The target is a toxin from the Bacteroidota/Chlorobiota group.

Target sequence: MTYKFDVEKFLIDFKHKLKIFDIIFTDRDKNRNALLELGITPQQRLEYIKSLEVENYSSGPHKDTNDTNMPDYWVYGKEINSKEVYIKINFGTMNNPVICMSFHIAEYNLDYPLKGKKE

Starting nanobody, numbered sequentially along the chain: EVQLAESGGGLVEPGGSLRLSCAASGRIFSISLMGWGRQAPGKQRELVATIFSGGITNYVDSVKGRFTISRDNAKNTVYLQMNSLKPEDTAVYYCNAFASDSAGYLTQSWGQGTQVTVSS

This is the structural model for those sequences.
């Protein structure tokens, strides 16, 4: 079970590491097409990621079964231009950027277990 | 404008342990990352262990399982427990911090360094 406090701590550290070591975006067709479909620039995409808060949390942490050397990833959702956007991020490895693994229009509605949660 | 004060270095035999400490002082608005770098003779200084304010840690592969970084946010102090030391760990170890100033600019600060020598 993931508590609000756990999500808050991850986001604080993620944003700090982003500022120090920058961010990279995984090169996938869905991620490439998302900017065009949403009508946003790469800089706007970055600002949306920097704006993530606890209420955007959807699920995680999850083990990366495709790359066991990578840290766990976390799933968030955010409404951008009236579309629900699926965002998957991880902390990256030592001396390397944080990673946005996915940024695209959600194929299914996302759950937001911490949205509207008191305390 | 952040000052870093290190302690705990020394001479130790292979397999031994040392605990480094570093306290940050001065004009501190926030410290997002504290860590330890090291510089062996003829090499560039490299960060080897880091800890973020929320508790996430990173290590280079060569020290994983042997070094443990920890942080006391209330004291702005970082510690490095170094176990199973090897001759290749010999270096000057420097405390590192990334802190925001009053204008919000992020700056990196380094301490003066403490020598760790692992020799039989």
């Amino acid at each position: 079970m993931t508590y609000k406090f756990d999500v808050e701590k991850f986001l604080i550290d993620f944003k700090h590491k982003l500022k120090i070591f920058d961010i990279i975006f995984t090169d996938r067709d869905k991620n490439r097409n998302a900017l065009l479909e949403l009508g946003i620039t790469p800089q706007q995409r970055l600002e949306y990621i920097k704006s993530l808060e606890v209420e955007n949390y959807s699920s995680g942490p999850h083990k990366d079964t495709n790359d066991t050397n990578m840290p766990d990833y976390w799933v968030y959702g955010k409404e951008i231009n009236s579309k629900e956007v699926y965002i998957k991020i991880n902390f990256g490895t030592m001396n390397n950027p944080v990673i946005c693994m996915s940024f695209h229009i959600a194929e299914y509605n996302l759950d937001y277990p911490l949205k509207g949660k008191k305390e | 404008e952040v000052q870093l004060a290190e302690s705990g270095g020394g001479l130790v035999e292979p397999g031994g342990s040392l605990r480094l400490s570093c306290a940050a002082s001065g004009r501190i608005f926030s410290i997002s990352l504290m860590g330890w770098g090291r510089q062996a003779p003829g090499k560039q200084r490299e960060l080897v262990a880091t800890i973020f304010s929320g508790g996430i840690t990173n290590y280079v592969d060569s020290v994983k399982g042997r070094f443990t970084i920890s942080r006391d946010n209330a004291k702005n102090t970082v510690y490095l427990q170094m176990n199973s030391l090897k001759p290749e760990d010999t270096a000057v170890y420097y405390c590192n911090a990334f802190a925001s100033d009053s204008a919000g600019y992020l700056t990196q600060s380094w301490g003066q360094g403490t020598q760790v020598t692992v020799s039989s």

Every structure described here was modelled, and every verdict on binding is a prediction drawn from how favorable the modelled interface appeared, not from a measurement.

## N58D/F98M

For N58D/F98M, predicted binding to the target was higher. Position 58 lies in CDR2 of the binder, where Asn58 had hydrogen-bonded to the target's Lys17 and rested against Phe91 and Met94. Asp58 kept only Met94, touching its side and hydrogen-bonding to its backbone. In CDR3, Met98 took over the contact of Phe98 with the target's Ile20. The contacts alone did not account for the gain; an acidic side chain near the basic Lys17 may have helped. The two mutations were not separated, and both were carried forward in the new current lead.

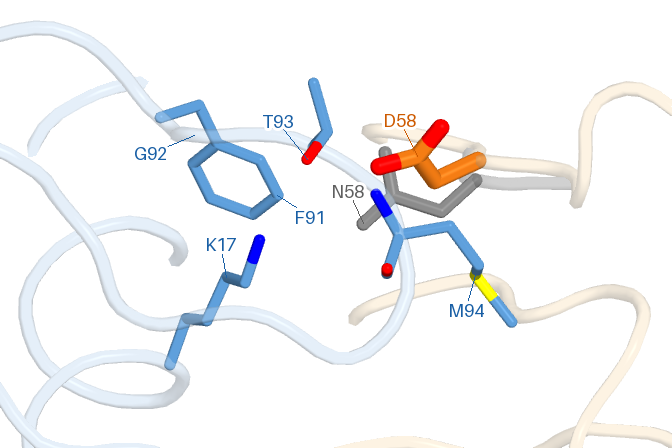
Close-up of N58D, with the old side chain in gray, the new one in orange and the target's residues, including Lys17, Phe91 and Met94, in blue. These views use one predicted model apiece and draw its polar contacts as dashes; the text goes by what most predictions agree on, which may be fewer bonds.

## G55S/D58N

The G55S/D58N mutant left the binder's predicted hold on the target far looser than that of the current lead. Both positions are in CDR2. Gly55 had offered a backbone hydrogen bond to the target's Asp13, and Asp58 had held Met94 as described above. With Ser55 and the original Asn58 in place, the model no longer settled on a reliable arrangement, so no replacement contacts could be read. Serine adds a side chain where glycine has none, which may have disturbed this stretch of the loop, but the reversal at position 58 could have contributed too. The current lead was unchanged.

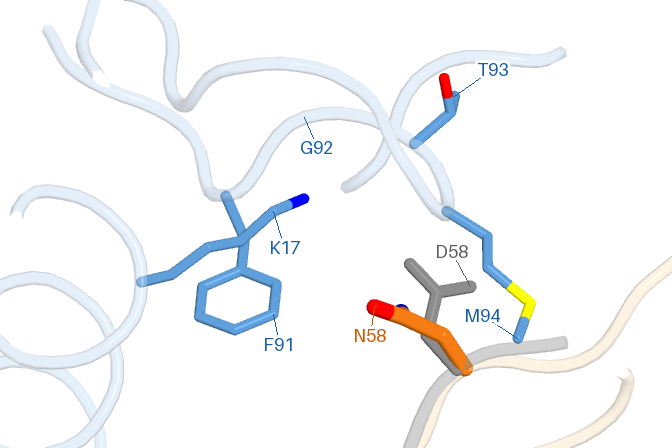
Close-up of D58N, with the target's Lys17, Phe91, Thr93 and Met94 drawn.

## S32A/I56L

It seemed that S32A/I56L, when placed in the current lead, was unfavorable to predicted binding. Ser32, in CDR1, had both touched and hydrogen-bonded to the target's His16; Ala32 kept the touch but lost the bond. In CDR2, Leu56 reproduced every contact of Ile56: Phe10, Asp13 and Phe91 of the target, plus a backbone hydrogen bond to Asp13. Asp58 of the binder even gained a salt bridge with the target's Lys17. The contacts therefore gave no clear explanation. Leucine matches isoleucine in size but differs in shape, and may have fitted less well. The current lead stood.

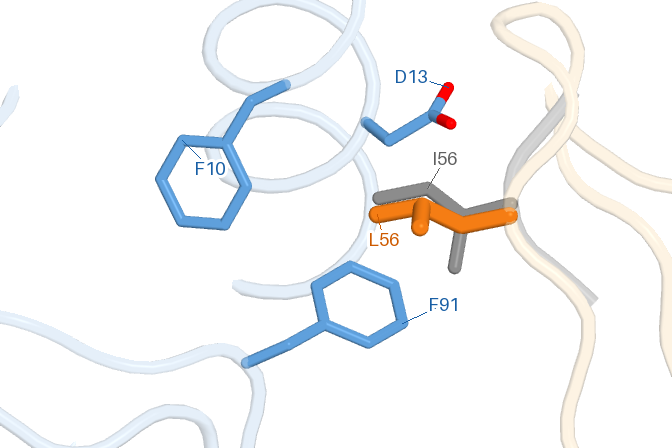
Close-up of I56L, with the target's Phe10, Asp13 and Phe91 drawn.

## S32H/I56Y

So, the S32H/I56Y mutant versus the current lead: the mutant was predicted to bind more weakly. His32 preserved the hydrogen bond to the target's His16 and reached further, touching Lys19 and Ile20 as well. Tyr56 kept its backbone hydrogen bond to Asp13 and its contacts with Asp13 and Phe91, but lost Phe10. Extra contact from CDR1 thus did not bring stronger predicted binding. Tyrosine is larger and more polar than isoleucine, which may have made it a poorer partner for this partly greasy patch, although the effect of S32H was not isolated. The current lead was retained.

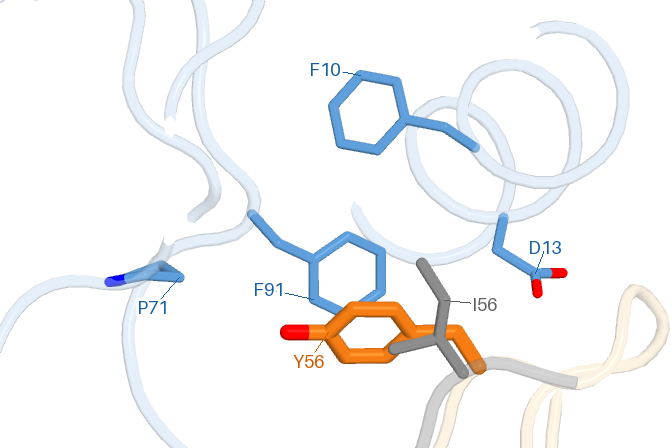
Close-up of I56Y, with the target's Phe10, Asp13, Pro71 and Phe91 drawn.

## S32G/S53N

The S32G/S53N mutant, modelled in complex with the target, was seemingly a far weaker binder. In the current lead, Ser32 of CDR1 and Ser53 of CDR2 both hydrogen-bonded to the target's His16, and Ser32 also lay against it. The mutant gave no dependable placement on the target, so the fate of these contacts could not be followed. Glycine has no side chain with which to replace those of Ser32, a plausible part of the loss. Asparagine is larger than serine, and its share remained unknown. Neither mutation was kept.

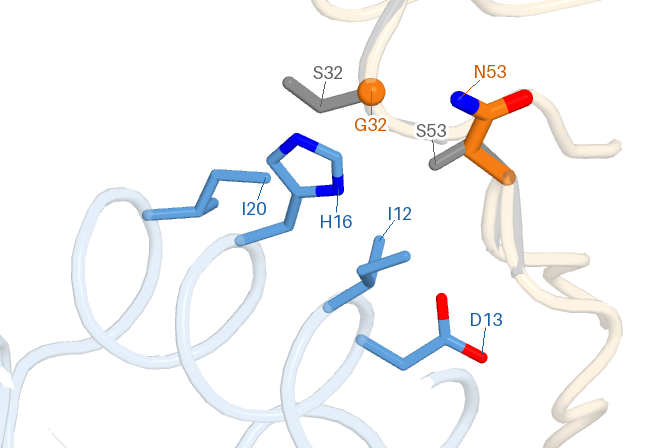
Close-up of S53N and S32G, with the target's Ile12, Asp13, His16 and Ile20 drawn.

## S32T/G55S

The binder was changed by S32T/G55S, and what followed for predicted binding was severe impairment. Thr32 still touched the target's His16 but no longer hydrogen-bonded to it. Ser55 kept the backbone hydrogen bond to Asp13 that Gly55 had made. One lost hydrogen bond hardly seemed enough to explain so large a fall. As in the earlier mutant carrying G55S, an added side chain at this glycine may have been poorly tolerated, but here too it came with a partner mutation. The current lead remained N58D/F98M.

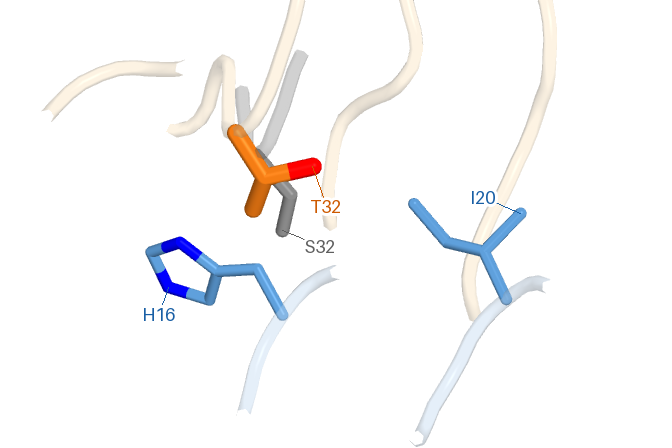
Close-up of S32T, with the target's His16 and Ile20 drawn.

## S32V/D58L

For S32V/D58L, predicted binding to the target was higher. Val32 gave up the hydrogen bond to the target's His16 but still rested against it. Leu58 exchanged the hydrogen bond of Asp58 to the Met94 backbone for broader contact with Lys17, Phe91, Thr93 and Met94. Elsewhere the binder lost the contact of Leu33 with Ile20 and the hydrogen bond of Ser53 to His16. Leucine's nonpolar side chain probably suited Phe91 and Met94, which may have outweighed those losses. Both mutations were carried forward together, giving a new current lead.

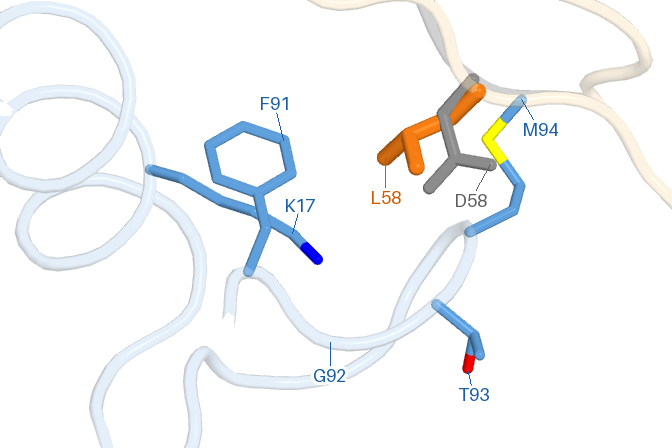
Close-up of D58L, with the target's Lys17, Phe91, Thr93 and Met94 drawn.

## V32F/G54S

The V32F/G54S mutant left the binder's predicted hold on the target far looser than that of the current lead. Val32 had touched the target's His16 from CDR1, while Gly54 in CDR2 had given a backbone hydrogen bond to Asp13. With both residues replaced, the modelled complex was too uncertain for contacts to be assigned. Both substitutions added bulk, phenylalanine over valine and serine over glycine, and crowding was a possible cause. Which mutation mattered more could not be told, and neither was adopted.

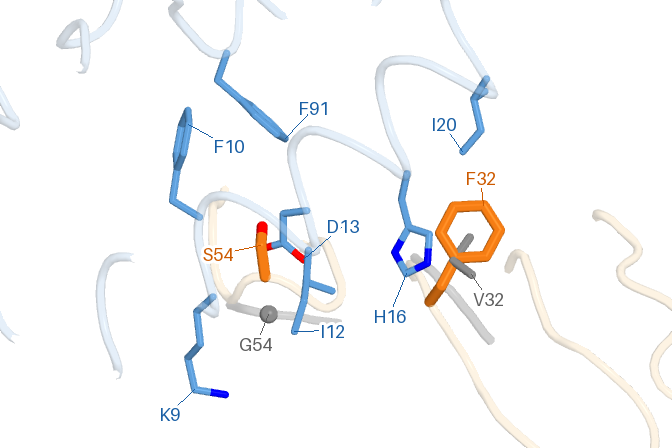
Close-up of V32F and G54S laid onto the earlier design's pose, with the target's Asp13, His16, Ile20 and Phe91 among the residues drawn.

## F52R/L106I

It seemed that F52R/L106I, when placed in the current lead, was strongly unfavorable to predicted binding. Phe52 of CDR2 had lain against the target's Asp13, Lys17 and Phe91, and Leu106 of CDR3 against Lys19 and Ile20. The mutant yielded no trustworthy binding arrangement. Arginine replaced a nonpolar aromatic ring with a charged, flexible chain, probably a poor substitute beside Phe91. Isoleucine was the milder change, being nonpolar and the same size as leucine, but its effect was not tested separately here. The current lead stayed in place.

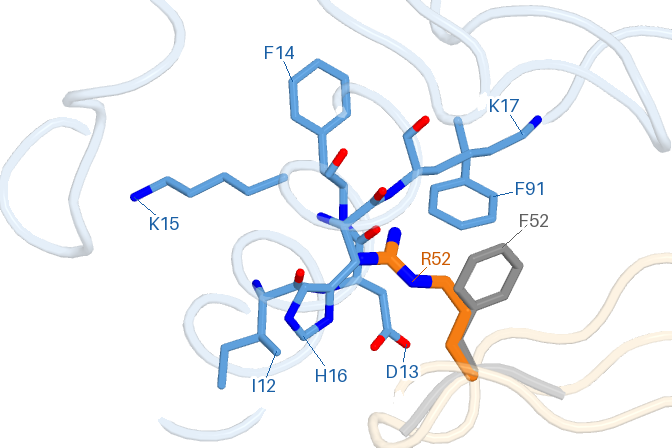
Close-up of F52R laid onto the earlier design's pose, with the target's Asp13, Lys17 and Phe91 among the residues drawn.

## V32A/L33M

So, the V32A/L33M mutant versus the current lead: the mutant was predicted to bind more tightly. Both positions are in CDR1. Ala32 kept the contact with the target's His16 despite its smaller side chain. Met33 settled against Ile20, which Leu33 had only grazed. Other binder residues gained contacts too: Leu47, in the framework, formed a backbone hydrogen bond to Asn95, and Ser53 bonded to Asp13 through both backbone and side chain. Methionine's long, nonpolar side chain was a reasonable match for Ile20, though the pair was not separated. Both mutations entered the current lead.

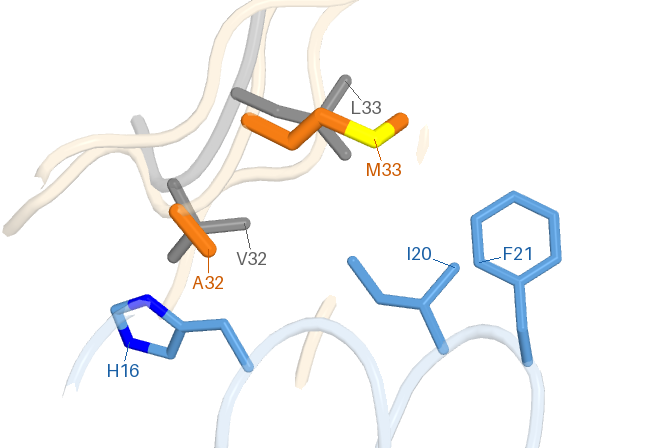
Close-up of V32A and L33M, with the target's His16, Ile20 and Phe21 drawn.

## G104R/L106I

The G104R/L106I mutant, modelled in complex with the target, was seemingly no different as a binder. Both positions are in CDR3. Gly104 had made a backbone hydrogen bond to the target's Lys19; Arg104 lost it and kept only a slight touch. Ile106 stayed against Lys19 but let go of Ile20, which Leu106 had also covered. Because predicted binding held nearly level despite these losses, the contacts at this edge may have contributed little. With no clear gain, the mutations were not carried forward.

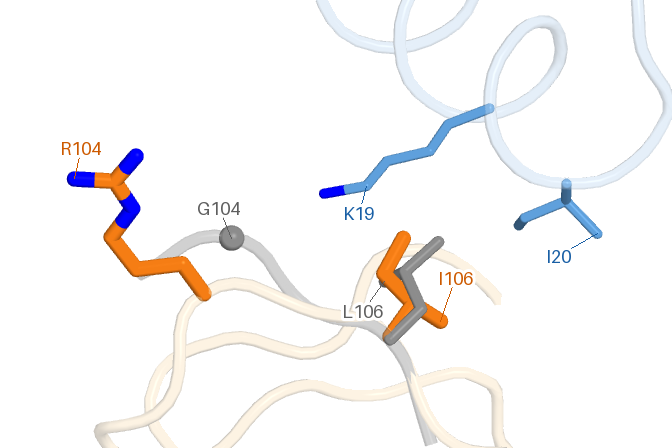
Close-up of L106I and G104R, with the target's Lys19 and Ile20 drawn.

## F52Q/L58F

The binder was changed by F52Q/L58F, and what followed for predicted binding was severe impairment. In the current lead, Phe52 and Leu58 of CDR2 both lay against the target's Lys17 and Phe91, with Phe52 also touching Asp13 and Leu58 touching Met94. The mutant could not be placed with any assurance. Glutamine is polar and lacks an aromatic ring, so it probably could not replace Phe52 beside the target's Phe91. Whether phenylalanine at position 58 added to the damage was unclear. The current lead was kept.

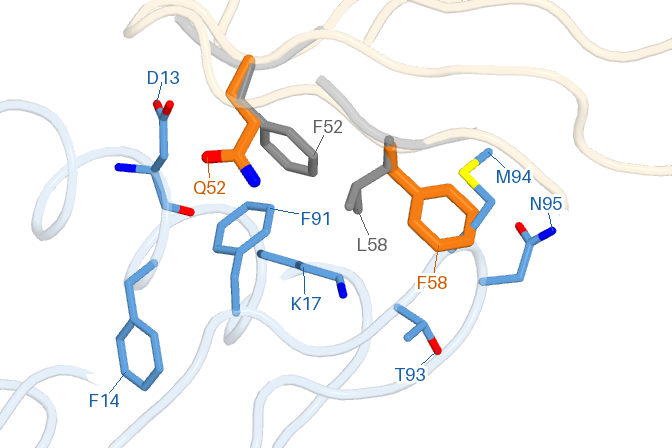
Close-up of F52Q and L58F laid onto the earlier design's pose, with the target's Asp13, Lys17, Phe91 and Met94 among the residues drawn.

## S53A/L106A

For S53A/L106A, predicted binding to the target was lower. Ser53 had hydrogen-bonded through its side chain to the target's Asp13 and His16, and through its backbone to Asp13. Ala53 could keep only the backbone bond. In CDR3, Ala106 made no more than faint contact with Lys19 and Ile20, where Leu106 had been firmly seated. The backbone bond from the binder's Leu47 to Asn95 also disappeared. Alanine lacks both serine's hydroxyl and leucine's bulk, so either substitution may have cost binding. The current lead was unchanged.

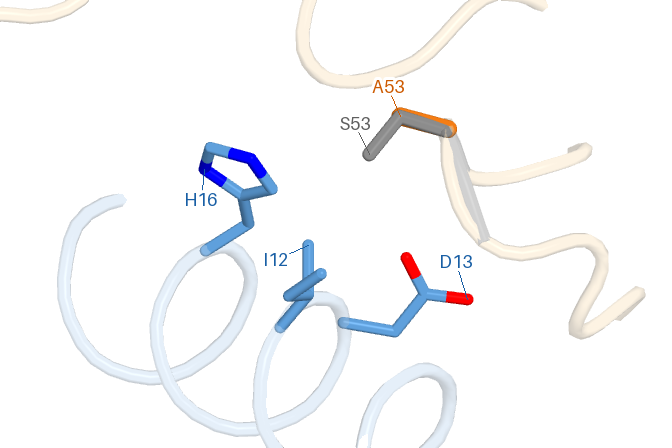
Close-up of S53A, with the target's Ile12, Asp13 and His16 drawn.

## S53L/G54K

The S53L/G54K mutant left the binder's predicted hold on the target far looser than that of the current lead. These neighbors in CDR2 had both engaged the target's Asp13, Ser53 through backbone and side chain and Gly54 through its backbone; Ser53 had also bonded to His16. No convincing arrangement of the mutant emerged. Leucine's nonpolar side chain cannot make the hydrogen bonds that serine's had supplied, which may explain part of the loss. Lysine added length and charge in place of glycine, with an effect that could not be isolated. Both mutations were dropped.

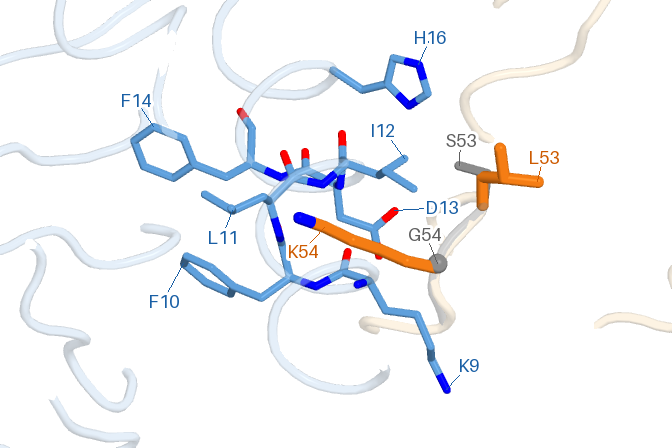
Close-up of G54K and S53L laid onto the earlier design's pose, with the target's Phe10, Ile12, Asp13 and His16 among the residues drawn.

## G54Y/I56N

It seemed that G54Y/I56N, when placed in the current lead, was strongly unfavorable to predicted binding. Yet contacts were plentiful. Tyr54 kept the backbone hydrogen bond to the target's Asp13 and newly touched Phe5, Lys9 and Ile12. Asn56 kept its own backbone bond to Asp13 and added one from its side chain, but lost Phe10. The binder's Phe52 gained His16, and Leu58 gained Thr93. More contact clearly did not mean better predicted binding. Polar asparagine may have been a poor exchange for isoleucine near Phe10 and Phe91. The current lead stood.

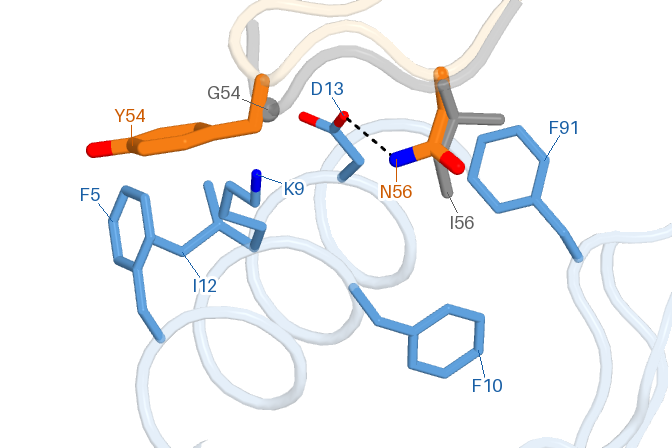
Close-up of I56N and G54Y, with the target's Phe5, Lys9, Phe10, Asp13 and Phe91 among the residues drawn.

## L58F/Y59I

So, the L58F/Y59I mutant versus the current lead: the mutant was predicted to bind far more weakly. Phe58 retained the contacts of Leu58 with the target's Lys17, Phe91 and Met94 and added Thr93. Tyr59, which had only skimmed Met94, gave way to an isoleucine without lasting contact. The wider losses were more telling: Met33 left Ile20, Leu47 lost its backbone bond to Asn95, and Thr50 left Met94. Phenylalanine's greater bulk may have displaced its surroundings, but Y59I could also have contributed. Neither mutation was retained.

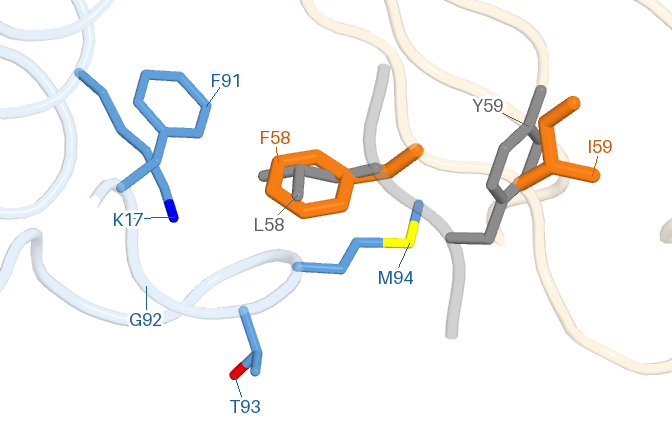
Close-up of L58F and Y59I, with the target's Lys17, Phe91, Thr93 and Met94 drawn.

## M33L/L58N

The M33L/L58N mutant, modelled in complex with the target, was seemingly a weaker binder. Leu33 still rested against the target's Ile20. Asn58 hydrogen-bonded to Lys17 and remained beside Phe91 and Met94, much as the starting residue had. Phe52 gained contact with His16, but Ser53 lost all its hydrogen bonds to Asp13 and His16. Asparagine is more polar than leucine and was probably less at home beside Phe91 and Met94. The share due to M33L was not resolved, and the current lead remained.

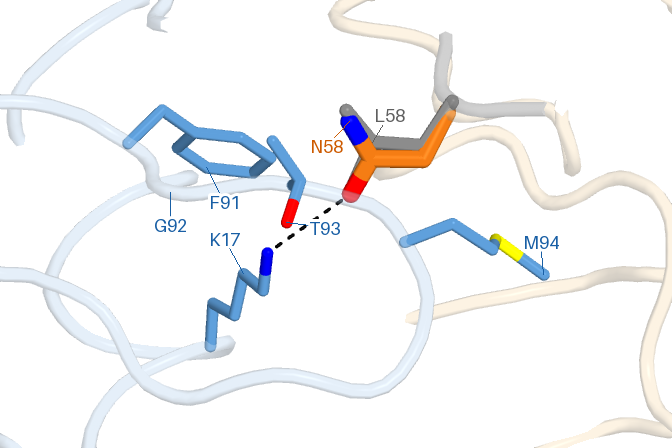
Close-up of L58N, with the target's Lys17, Phe91, Thr93 and Met94 drawn.

## A32M/G104V

The binder was changed by A32M/G104V, and what followed was almost no net effect on predicted binding. Met32 extended the contact of Ala32 with the target's His16 to Lys19 and Ile20. Val104 lost the backbone hydrogen bond to Lys19, as Arg104 had. The Leu47 bond to Asn95 and the side-chain bond from Ser53 to Asp13 were lost as well. Methionine's larger nonpolar surface may have offset these losses, but the paired design left that open. The current lead was not replaced.

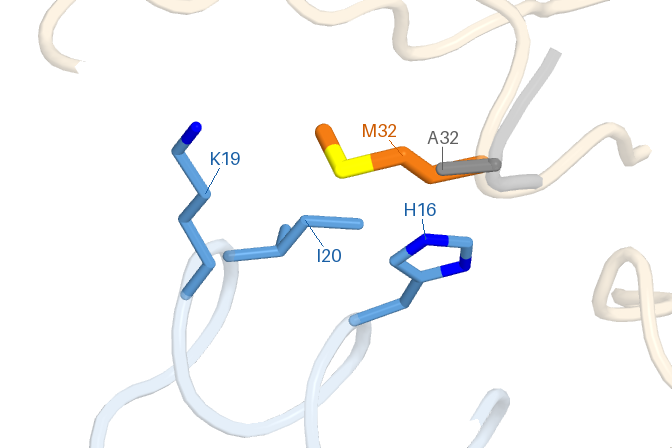
Close-up of A32M, with the target's His16, Lys19 and Ile20 drawn.

## F52E/Y59M

For F52E/Y59M, predicted binding to the target was far lower. Phe52 had contacted the target's Asp13, Lys17 and Phe91, whereas Tyr59 had made only marginal contact with Met94. The mutant had no reliably modelled position on the target. Glutamate replaced a nonpolar ring with a negative charge, probably ill suited to Phe91 and to the like-charged Asp13. Y59M seemed the less likely cause, given how little Tyr59 had touched, but it was not tested alone. The current lead was retained.

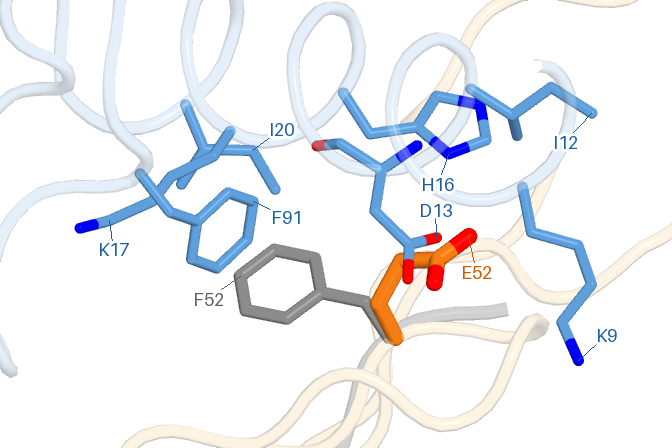
Close-up of F52E laid onto the earlier design's pose, with the target's Asp13, His16, Lys17 and Phe91 among the residues drawn.

## The final design

The best design was therefore the V32A/L33M mutant, which differed from the start by S32A, L33M, N58L and F98M. It was predicted to bind far more tightly than the starting nanobody.

Final nanobody: EVQLAESGGGLVEPGGSLRLSCAASGRIFSIAMMGWGRQAPGKQRELVATIFSGGITLYVDSVKGRFTISRDNAKNTVYLQMNSLKPEDTAVYYCNAMASDSAGYLTQSWGQGTQVTVSS

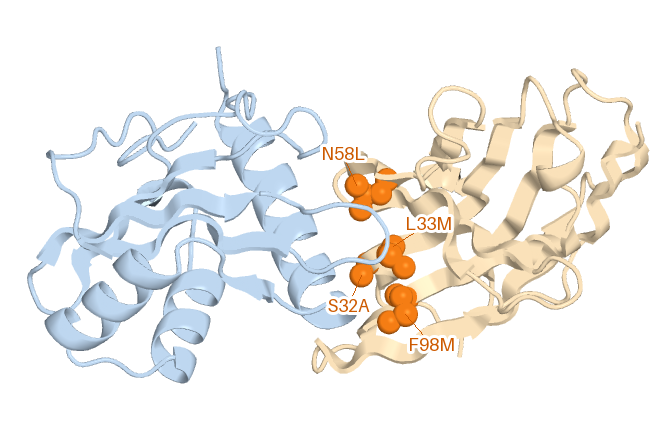
The whole final complex, with the target in pale blue, the binder in pale orange and the side chains that differ from the start as orange spheres.

## What this target wants from a binder

The predictions favored a mostly nonpolar surface set against the target's helical residues from Lys9 to Phe21 and its loop from Phe91 to Asn95, with hydrogen bonds gathered around Asp13. In CDR2, position 52 called for phenylalanine: arginine, glutamine and glutamate all appeared in far weaker mutants. Position 56 favored isoleucine over leucine, tyrosine or asparagine. Position 58 did best with leucine; asparagine and phenylalanine appeared only in mutants that fell behind. Ser53 was worth keeping for its hydrogen bonds, and Gly54 and Gly55 were best left alone, since every mutant that replaced either was far weaker.

In CDR1, a small alanine at position 32 and methionine at 33 served the final design, although methionine at 32 left binding about level when paired with G104V. In CDR3, methionine at 98 and leucine at 106 faced Ile20. Isoleucine at 106 was tolerated in one pairing, while alanine accompanied a loss. Position 104 appeared forgiving. Since every mutant carried two mutations, these preferences remain provisional. The predictions advise against polar or charged replacements for Phe52, added side chains at the CDR2 glycines, and judging a design by the extent of its contacts alone.